# Designing a minibinder for an acidic surface on an ACB domain protein

How do you grip a surface covered in carboxylates? Salt bridges are the obvious option, but charged groups are already comfortable in water, so pairing them pays only when the geometry is good. That is the problem posed by this ACB domain-containing protein from Panagrolaimomorpha, whose site combines an acidic helix with a phenylalanine-rich tail.

The target, possibly just one domain of the protein, is: MSLSERFQAAVDIVQKLPKEGPVTASNDQKLKFYSLYKQATIGDVNTDRPGIFSFIERAKWDAWKGVEGTSKDDAMEQYIEVLLQMMDTVAEQGVNVAEWLNGESLDPSIKKNFAFLDDDEDGGDQDGPDCPAASEGHESPLRTHDSAPEGQVRFFFFFF

The 63-residue starting minibinder is: EEEEDEELKELRKLLPEITAALAQAPGLSPQKIQALAQARNRVIRKIKRRIRQLRRERRRRAQ

All the structures and binding effects here come from computation, and none from experiment.

The binder makes contact through its second helix. Its Gln38 and Asn41 lie against the target's tail, while Arg42, Arg45, Lys46, Arg49, Arg56 and Arg59 run along the acidic helix, from the target's Glu92 to Asp74. Mutations are always in the binder, and each mutant is compared with the parent sequence, meaning the best design so far.

## The binder's basic face and the target's acidic helix

Arg42Gln/Lys46Arg changes two neighbors on the contact helix. Arg42 rests against the target's Asp88, Ala91 and Glu92, and Lys46 touches Asp88 and forms a salt bridge with Glu92. Predicted binding is much weaker. The mutant has no reliable placement on the target, so its contacts cannot be read. It may suffer from losing a charge beside these acids, from the altered shape at 46, or from both.

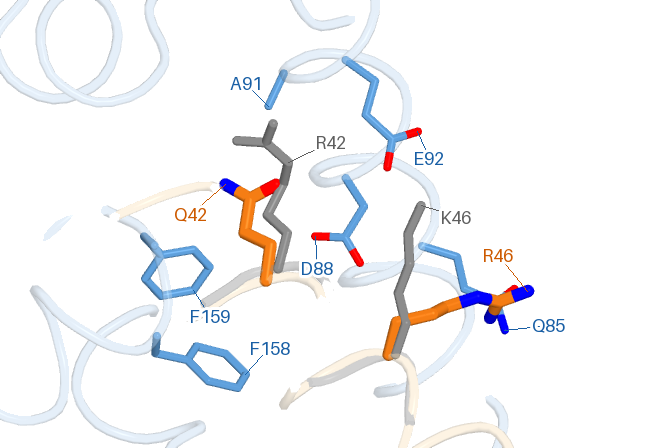
Arg42Gln/Lys46Arg laid onto the parent's pose near the target's Asp88, Ala91 and Glu92, with old side chains gray, new ones orange and target residues blue. These views use one predicted model apiece and draw its polar contacts as dashes; the text goes by what most predictions agree on, which may be fewer bonds.

Lys46Arg alone replaces the amine that pairs with the target's Glu92 with a guanidinium. Computed binding goes down, and the binding mode becomes uncertain. Since the charge is retained, lysine's reach or smaller tip probably matters too.

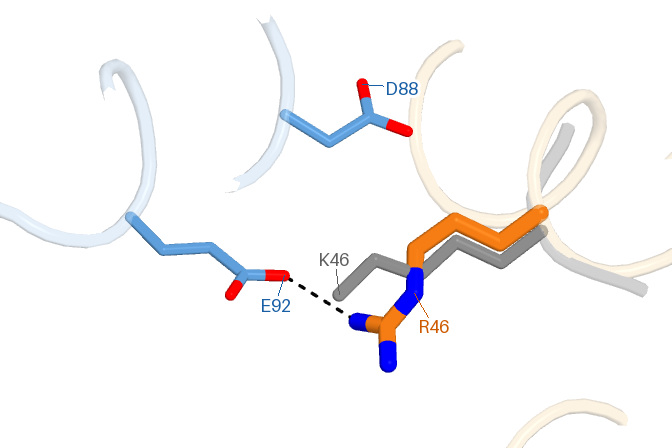
Lys46Arg beside the target's Asp88 and Glu92.

Arg52Ser/Arg59His acts farther along the helix, where Arg52 only grazes the target's Glu77 and Glu81 and Arg59 pairs with Asp74. The combination is expected to reduce affinity sharply. No dependable complex emerges. Serine is neutral and histidine mostly so, which plausibly lessens attraction to this acidic stretch, though neither can be blamed individually.

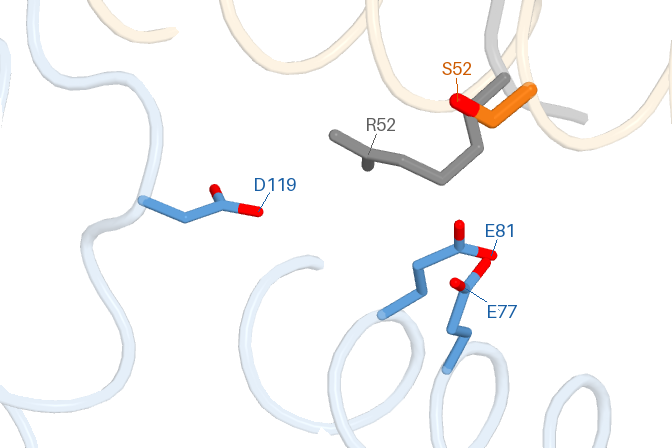
Arg52Ser with the target's Glu77, Glu81 and Asp119.

Lys46Gln puts a neutral amide in place of the lysine that meets the target's Asp88 and Glu92. This is predicted to weaken binding greatly, leaving no trustworthy pose. Glutamine can hydrogen-bond but cannot form a salt bridge, a likely handicap here.

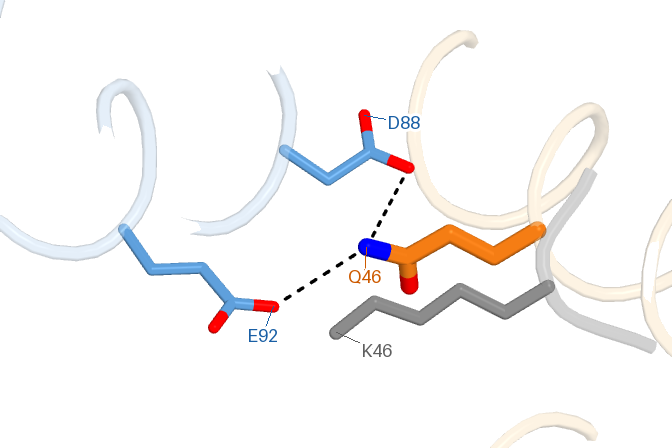
Lys46Gln next to the target's Asp88 and Glu92.

In Gln53Lys/Arg56Asn, the original Gln53 just brushes the target's Glu81 and Gln85. Arg56 does more, lying against Asp74 and Gln78 and forming salt bridges with Glu77 and Glu81. Computed binding drops steeply, and the docking is unresolved. Net charge is unchanged, which suggests that where a charge sits matters: a lysine at 53 may be unable to stand in for Arg56.

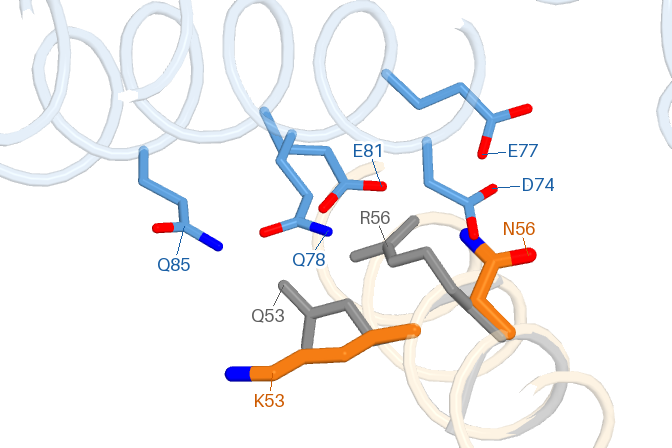
Gln53Lys/Arg56Asn superimposed on the parent's pose, with the target's Asp74, Glu77, Gln78, Glu81 and Gln85.

Lys46Arg/Gln53Met alters both the partner of the target's Glu92 and the glutamine at the edge of Glu81 and Gln85. Predicted binding is far weaker, again without a credible pose. Lys46Arg is already unfavorable alone, and methionine evidently offers no rescue, perhaps because its surroundings are so polar.

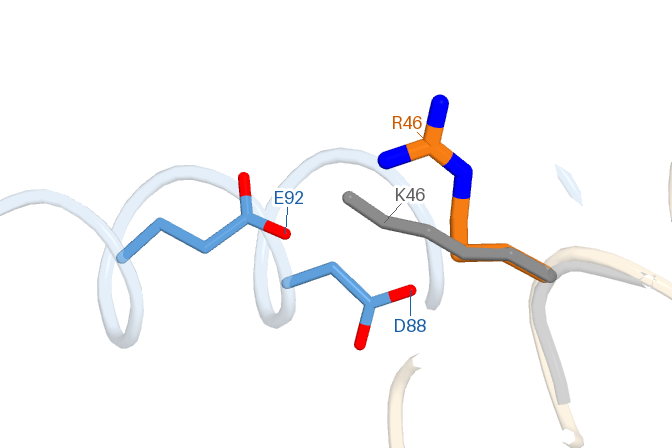
Lys46Arg from this double mutant, placed on the parent's pose by the target's Asp88 and Glu92.

## Around Asp88 and the target's phenylalanine tail

Arg45Ala truncates a residue that links both parts of the site. Arg45 forms a salt bridge with the target's Asp88 and hydrogen-bonds to the backbone of Phe157 and Phe158. The mutation is expected to hurt badly. The model cannot settle on a complex, consistent with a methyl group being unable to make either interaction.

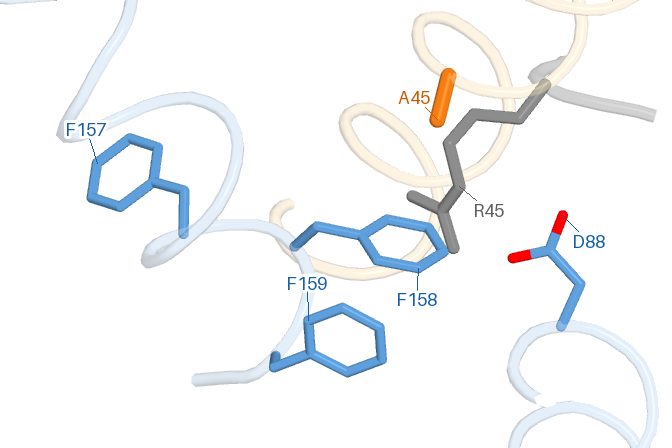
Arg45Ala with the target's Asp88, Phe157, Phe158 and Phe159.

Arg42Lys/Arg56Met changes the arginine beside the target's Asp88, Ala91 and Glu92, along with the one paired to Glu77 and Glu81. Computed binding falls a long way, and no convincing arrangement remains. Methionine has length but no charge, so lost salt bridges at 56 are a reasonable suspect, although Arg42Lys may contribute.

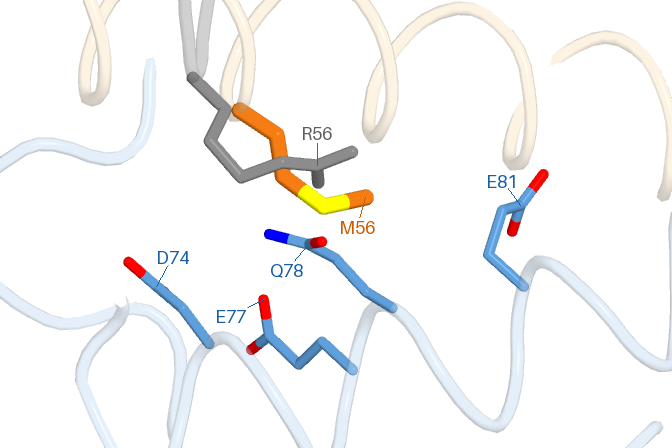
Arg56Met among the target's Asp74, Glu77, Gln78 and Glu81.

Gln31Glu/Arg42Ala combines a position that has no lasting target contact with the arginine lying across the target's Asp88, Ala91 and Glu92. The pair is predicted to weaken binding severely. Its placement is uncertain, but both changes make the binder less positive, and alanine also gives up packing surface. Either effect could be responsible.

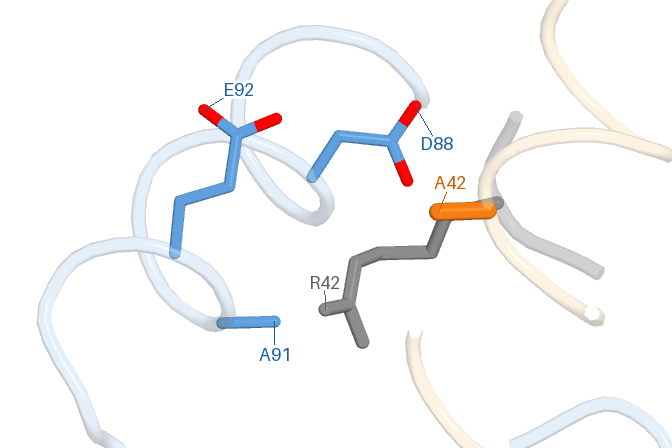
Arg42Ala facing the target's Asp88, Ala91 and Glu92.

Arg45Gln substitutes an amide for the guanidinium joining the target's Asp88 to the tail backbone. Predicted binding is much weaker, with no well-defined pose. Taken with the alanine mutant, this suggests that polarity is not enough and that the link needs arginine's length and charged, branched tip.

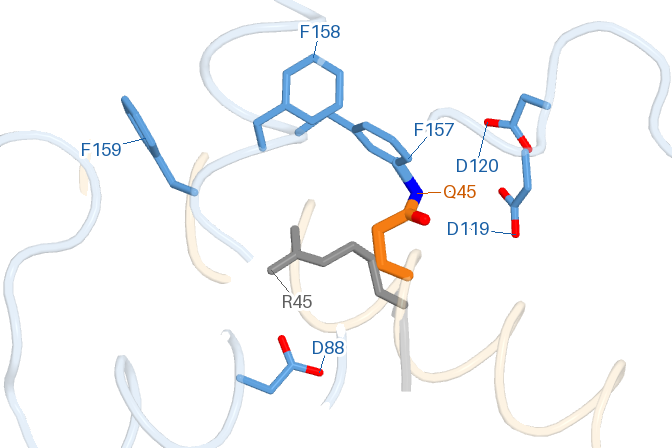
Arg45Gln near the target's Asp88, Asp119, Asp120 and Phe157 to Phe159.

Lys46Glu reverses the charge facing the target's Asp88 and Glu92. A large reduction in affinity is expected. The contacts cannot be determined, but repulsion between carboxylates is a likely cause.

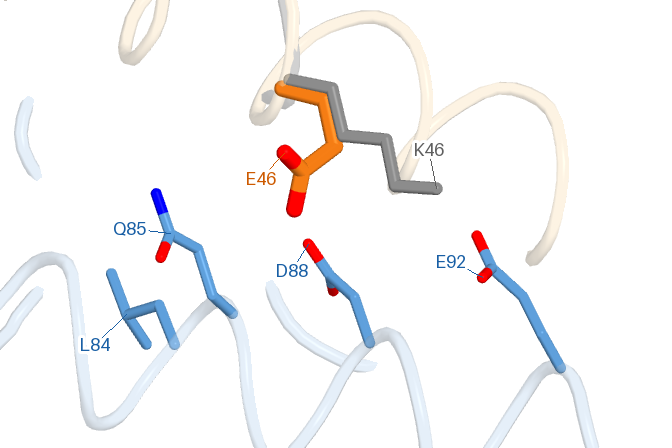
Lys46Glu overlaid on the parent's pose beside the target's Leu84, Gln85, Asp88 and Glu92.

Gln38Met replaces the glutamine resting on the target's terminal Phe160. Computed binding goes down sharply, and the complex is poorly defined. The parent's contacts don't explain this, since methionine usually suits an aromatic neighbor. Possibly the amide is useful near the tail's exposed backbone.

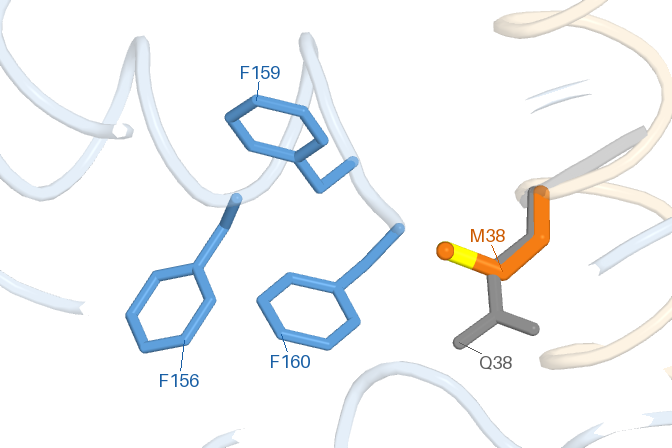
Gln38Met mapped onto the parent's pose, with the target's Phe156, Phe159 and Phe160.

## The middle of the interface

Arg49Asn/Arg52His changes residues a helical turn apart. Arg49 lies over the target's Glu81, Leu84 and Gln85 and forms a salt bridge with Asp88, while Arg52 is marginally in touch with Glu77 and Glu81. Predicted binding is far weaker. With no reliable structure and two arginines gone together, the loss cannot be assigned to either position.

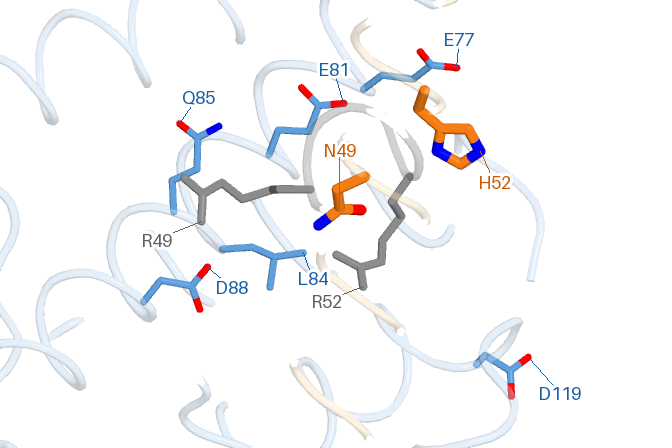
Arg49Asn/Arg52His with the target's Glu77, Glu81, Leu84, Gln85, Asp88 and Asp119.

Arg45Lys/Arg52Gln again alters the link between the target's Asp88 and its tail, plus the light contact with Glu77 and Glu81. This is expected to hurt considerably, and the binder finds no clear position. Lysine may not reproduce guanidinium's spread of hydrogen bonds, but the charge lost at 52 could matter as well.

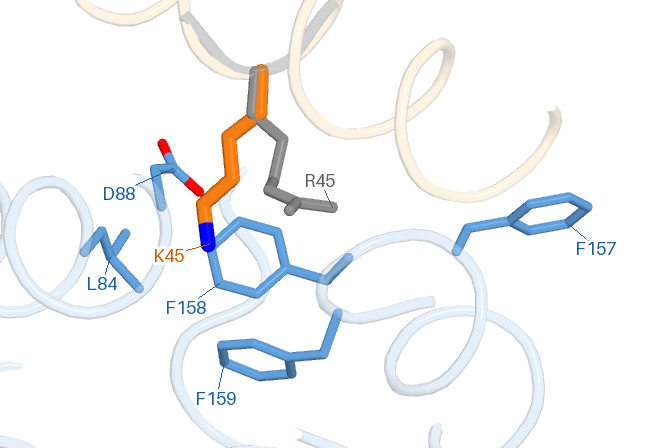
Arg45Lys set onto the parent's pose near the target's Leu84, Asp88 and Phe157 to Phe159.

Lys46Ser leaves a small hydroxyl where lysine reaches the target's Asp88 and Glu92. Computed binding goes down, though less than with glutamine or glutamate, and the pose is again doubtful. All the replacements at 46, arginine included, point to a preference for lysine's particular combination of charge and shape.

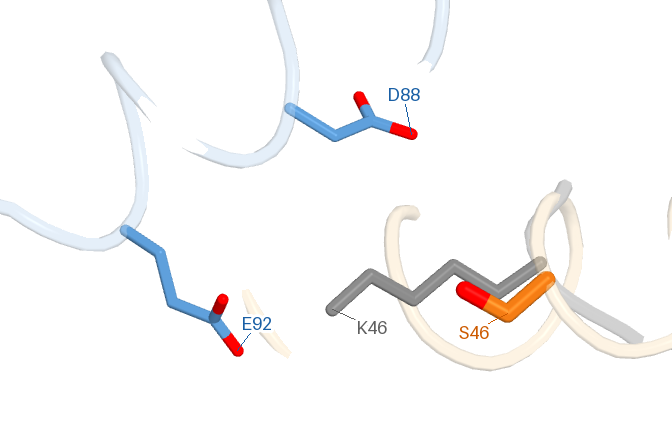
Lys46Ser opposite the target's Asp88 and Glu92.

Arg49Ser shortens the side chain that covers the target's Glu81, Leu84 and Gln85 and pairs with Asp88. It is predicted to strengthen binding, and this mutant becomes the parent sequence. Ser49 itself only skims Glu81 and Gln85, but the binder shifts. Its Arg45 gains a hydrogen bond to the backbone of the target's Phe159, and its Arg52 gains a salt bridge with Glu81.

The benefit therefore seems indirect. Arg49 may have crowded the other basic residues around Asp88, or held the helix in a less favorable position. Arg52's new role also offers a possible reason why Arg49Asn/Arg52His fares so differently.

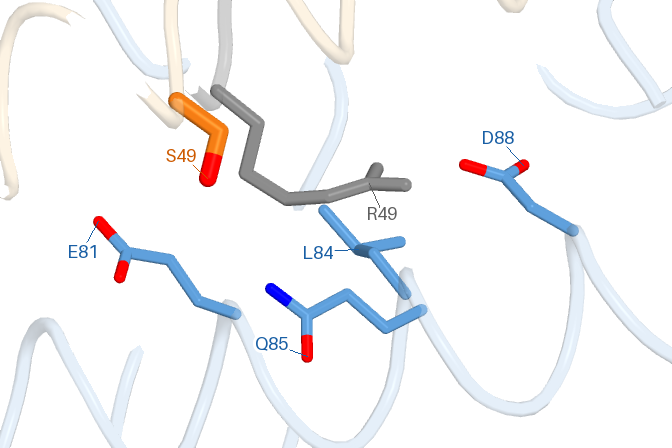
Arg49Ser with the target's Glu81, Leu84, Gln85 and Asp88.

## Positions outside the contact face and opposite Leu84

Glu4His/Ile44Arg, made on the Ser49 parent, changes a residue in the binder's N-terminal loop and another in its second helix. Neither has a persistent contact with the target. Predicted binding is much weaker, and no secure pose is found. Interface contacts offer no explanation, and making the binder more positive is evidently not sufficient.

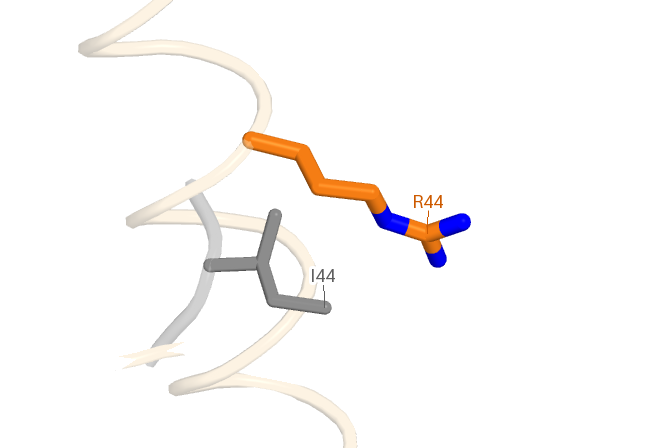
Ile44Arg, with no target residue close enough to be drawn.

Ile44Arg/Ser49Phe changes the same noncontacting isoleucine together with the serine that skims the target's Glu81 and Gln85. The pair is expected to enhance affinity, and both mutations are kept. Phe49 sits against the target's Glu81, Leu84 and Gln85, while Arg44 makes no consistent contact.

The pose moves again. The binder's Gln38 now hydrogen-bonds to the backbone of the target's Phe157 and leans on Phe158, and Asn41 hydrogen-bonds to the Phe158 backbone. Lys46 loses its packing against Asp88. An aromatic ring plausibly suits Leu84 and the aliphatic stems of its neighbors, without adding another charge near Asp88. Ser49Phe is never tested alone, however, so a contribution from Arg44 remains possible.

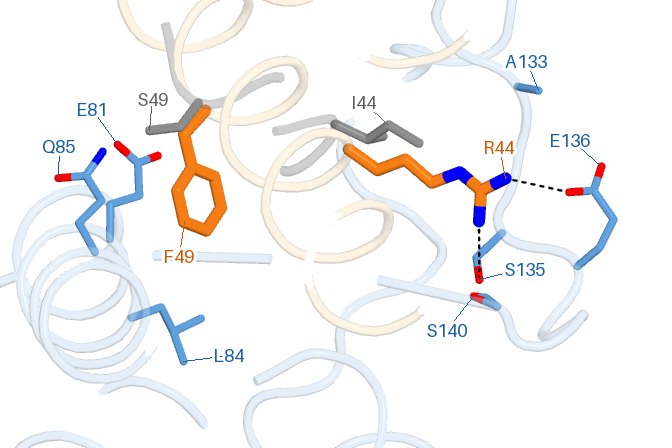
Ile44Arg/Ser49Phe with the target's Glu81, Leu84, Gln85, Ala133, Ser135, Glu136 and Ser140.

## The interface as a whole

The best design carries Ile44Arg/Arg49Phe relative to the start. Its predicted binding is far stronger, and its interface is modelled with confidence.

Its sequence is: EEEEDEELKELRKLLPEITAALAQAPGLSPQKIQALAQARNRVRRKIKFRIRQLRRERRRRAQ

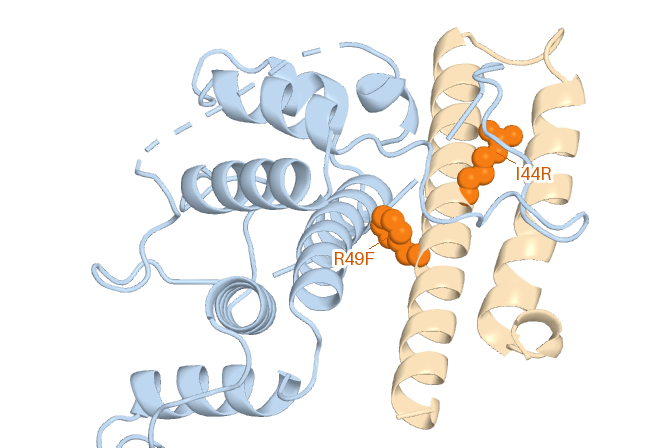
The whole final complex, with the target pale blue, the binder pale orange and side chains that differ from the start as orange spheres.

The predictions favor a helix with well-placed positive charges and an uncharged residue in the middle. The clearest preferences, supported by single mutants, are for Arg45, which joins the target's Asp88 to the Phe159 backbone, and Lys46, which pairs with Glu92. Gln38 is also preferred over methionine, and together with Asn41 it provides amides for the backbone of the target's tail.

The other contact arginines look worth keeping, although none is tested alone. In the final model, Arg42 binds the target's Glu92 and the Phe160 backbone, Arg52 now pairs with Asp119 and Asp122, Arg56 with Glu77 and Glu81, and Arg59 with Asp74. Arg60 hydrogen-bonds to the target's Gly69 backbone and Thr70.

At binder position 49, over the target's Leu84, the predictions prefer serine to arginine, and phenylalanine, accompanied by Arg44, does better still. They argue against shortening or neutralizing the other basic contacts, placing an acid opposite Glu92, treating lysine and arginine as interchangeable, or adding positive charge without regard to where it points.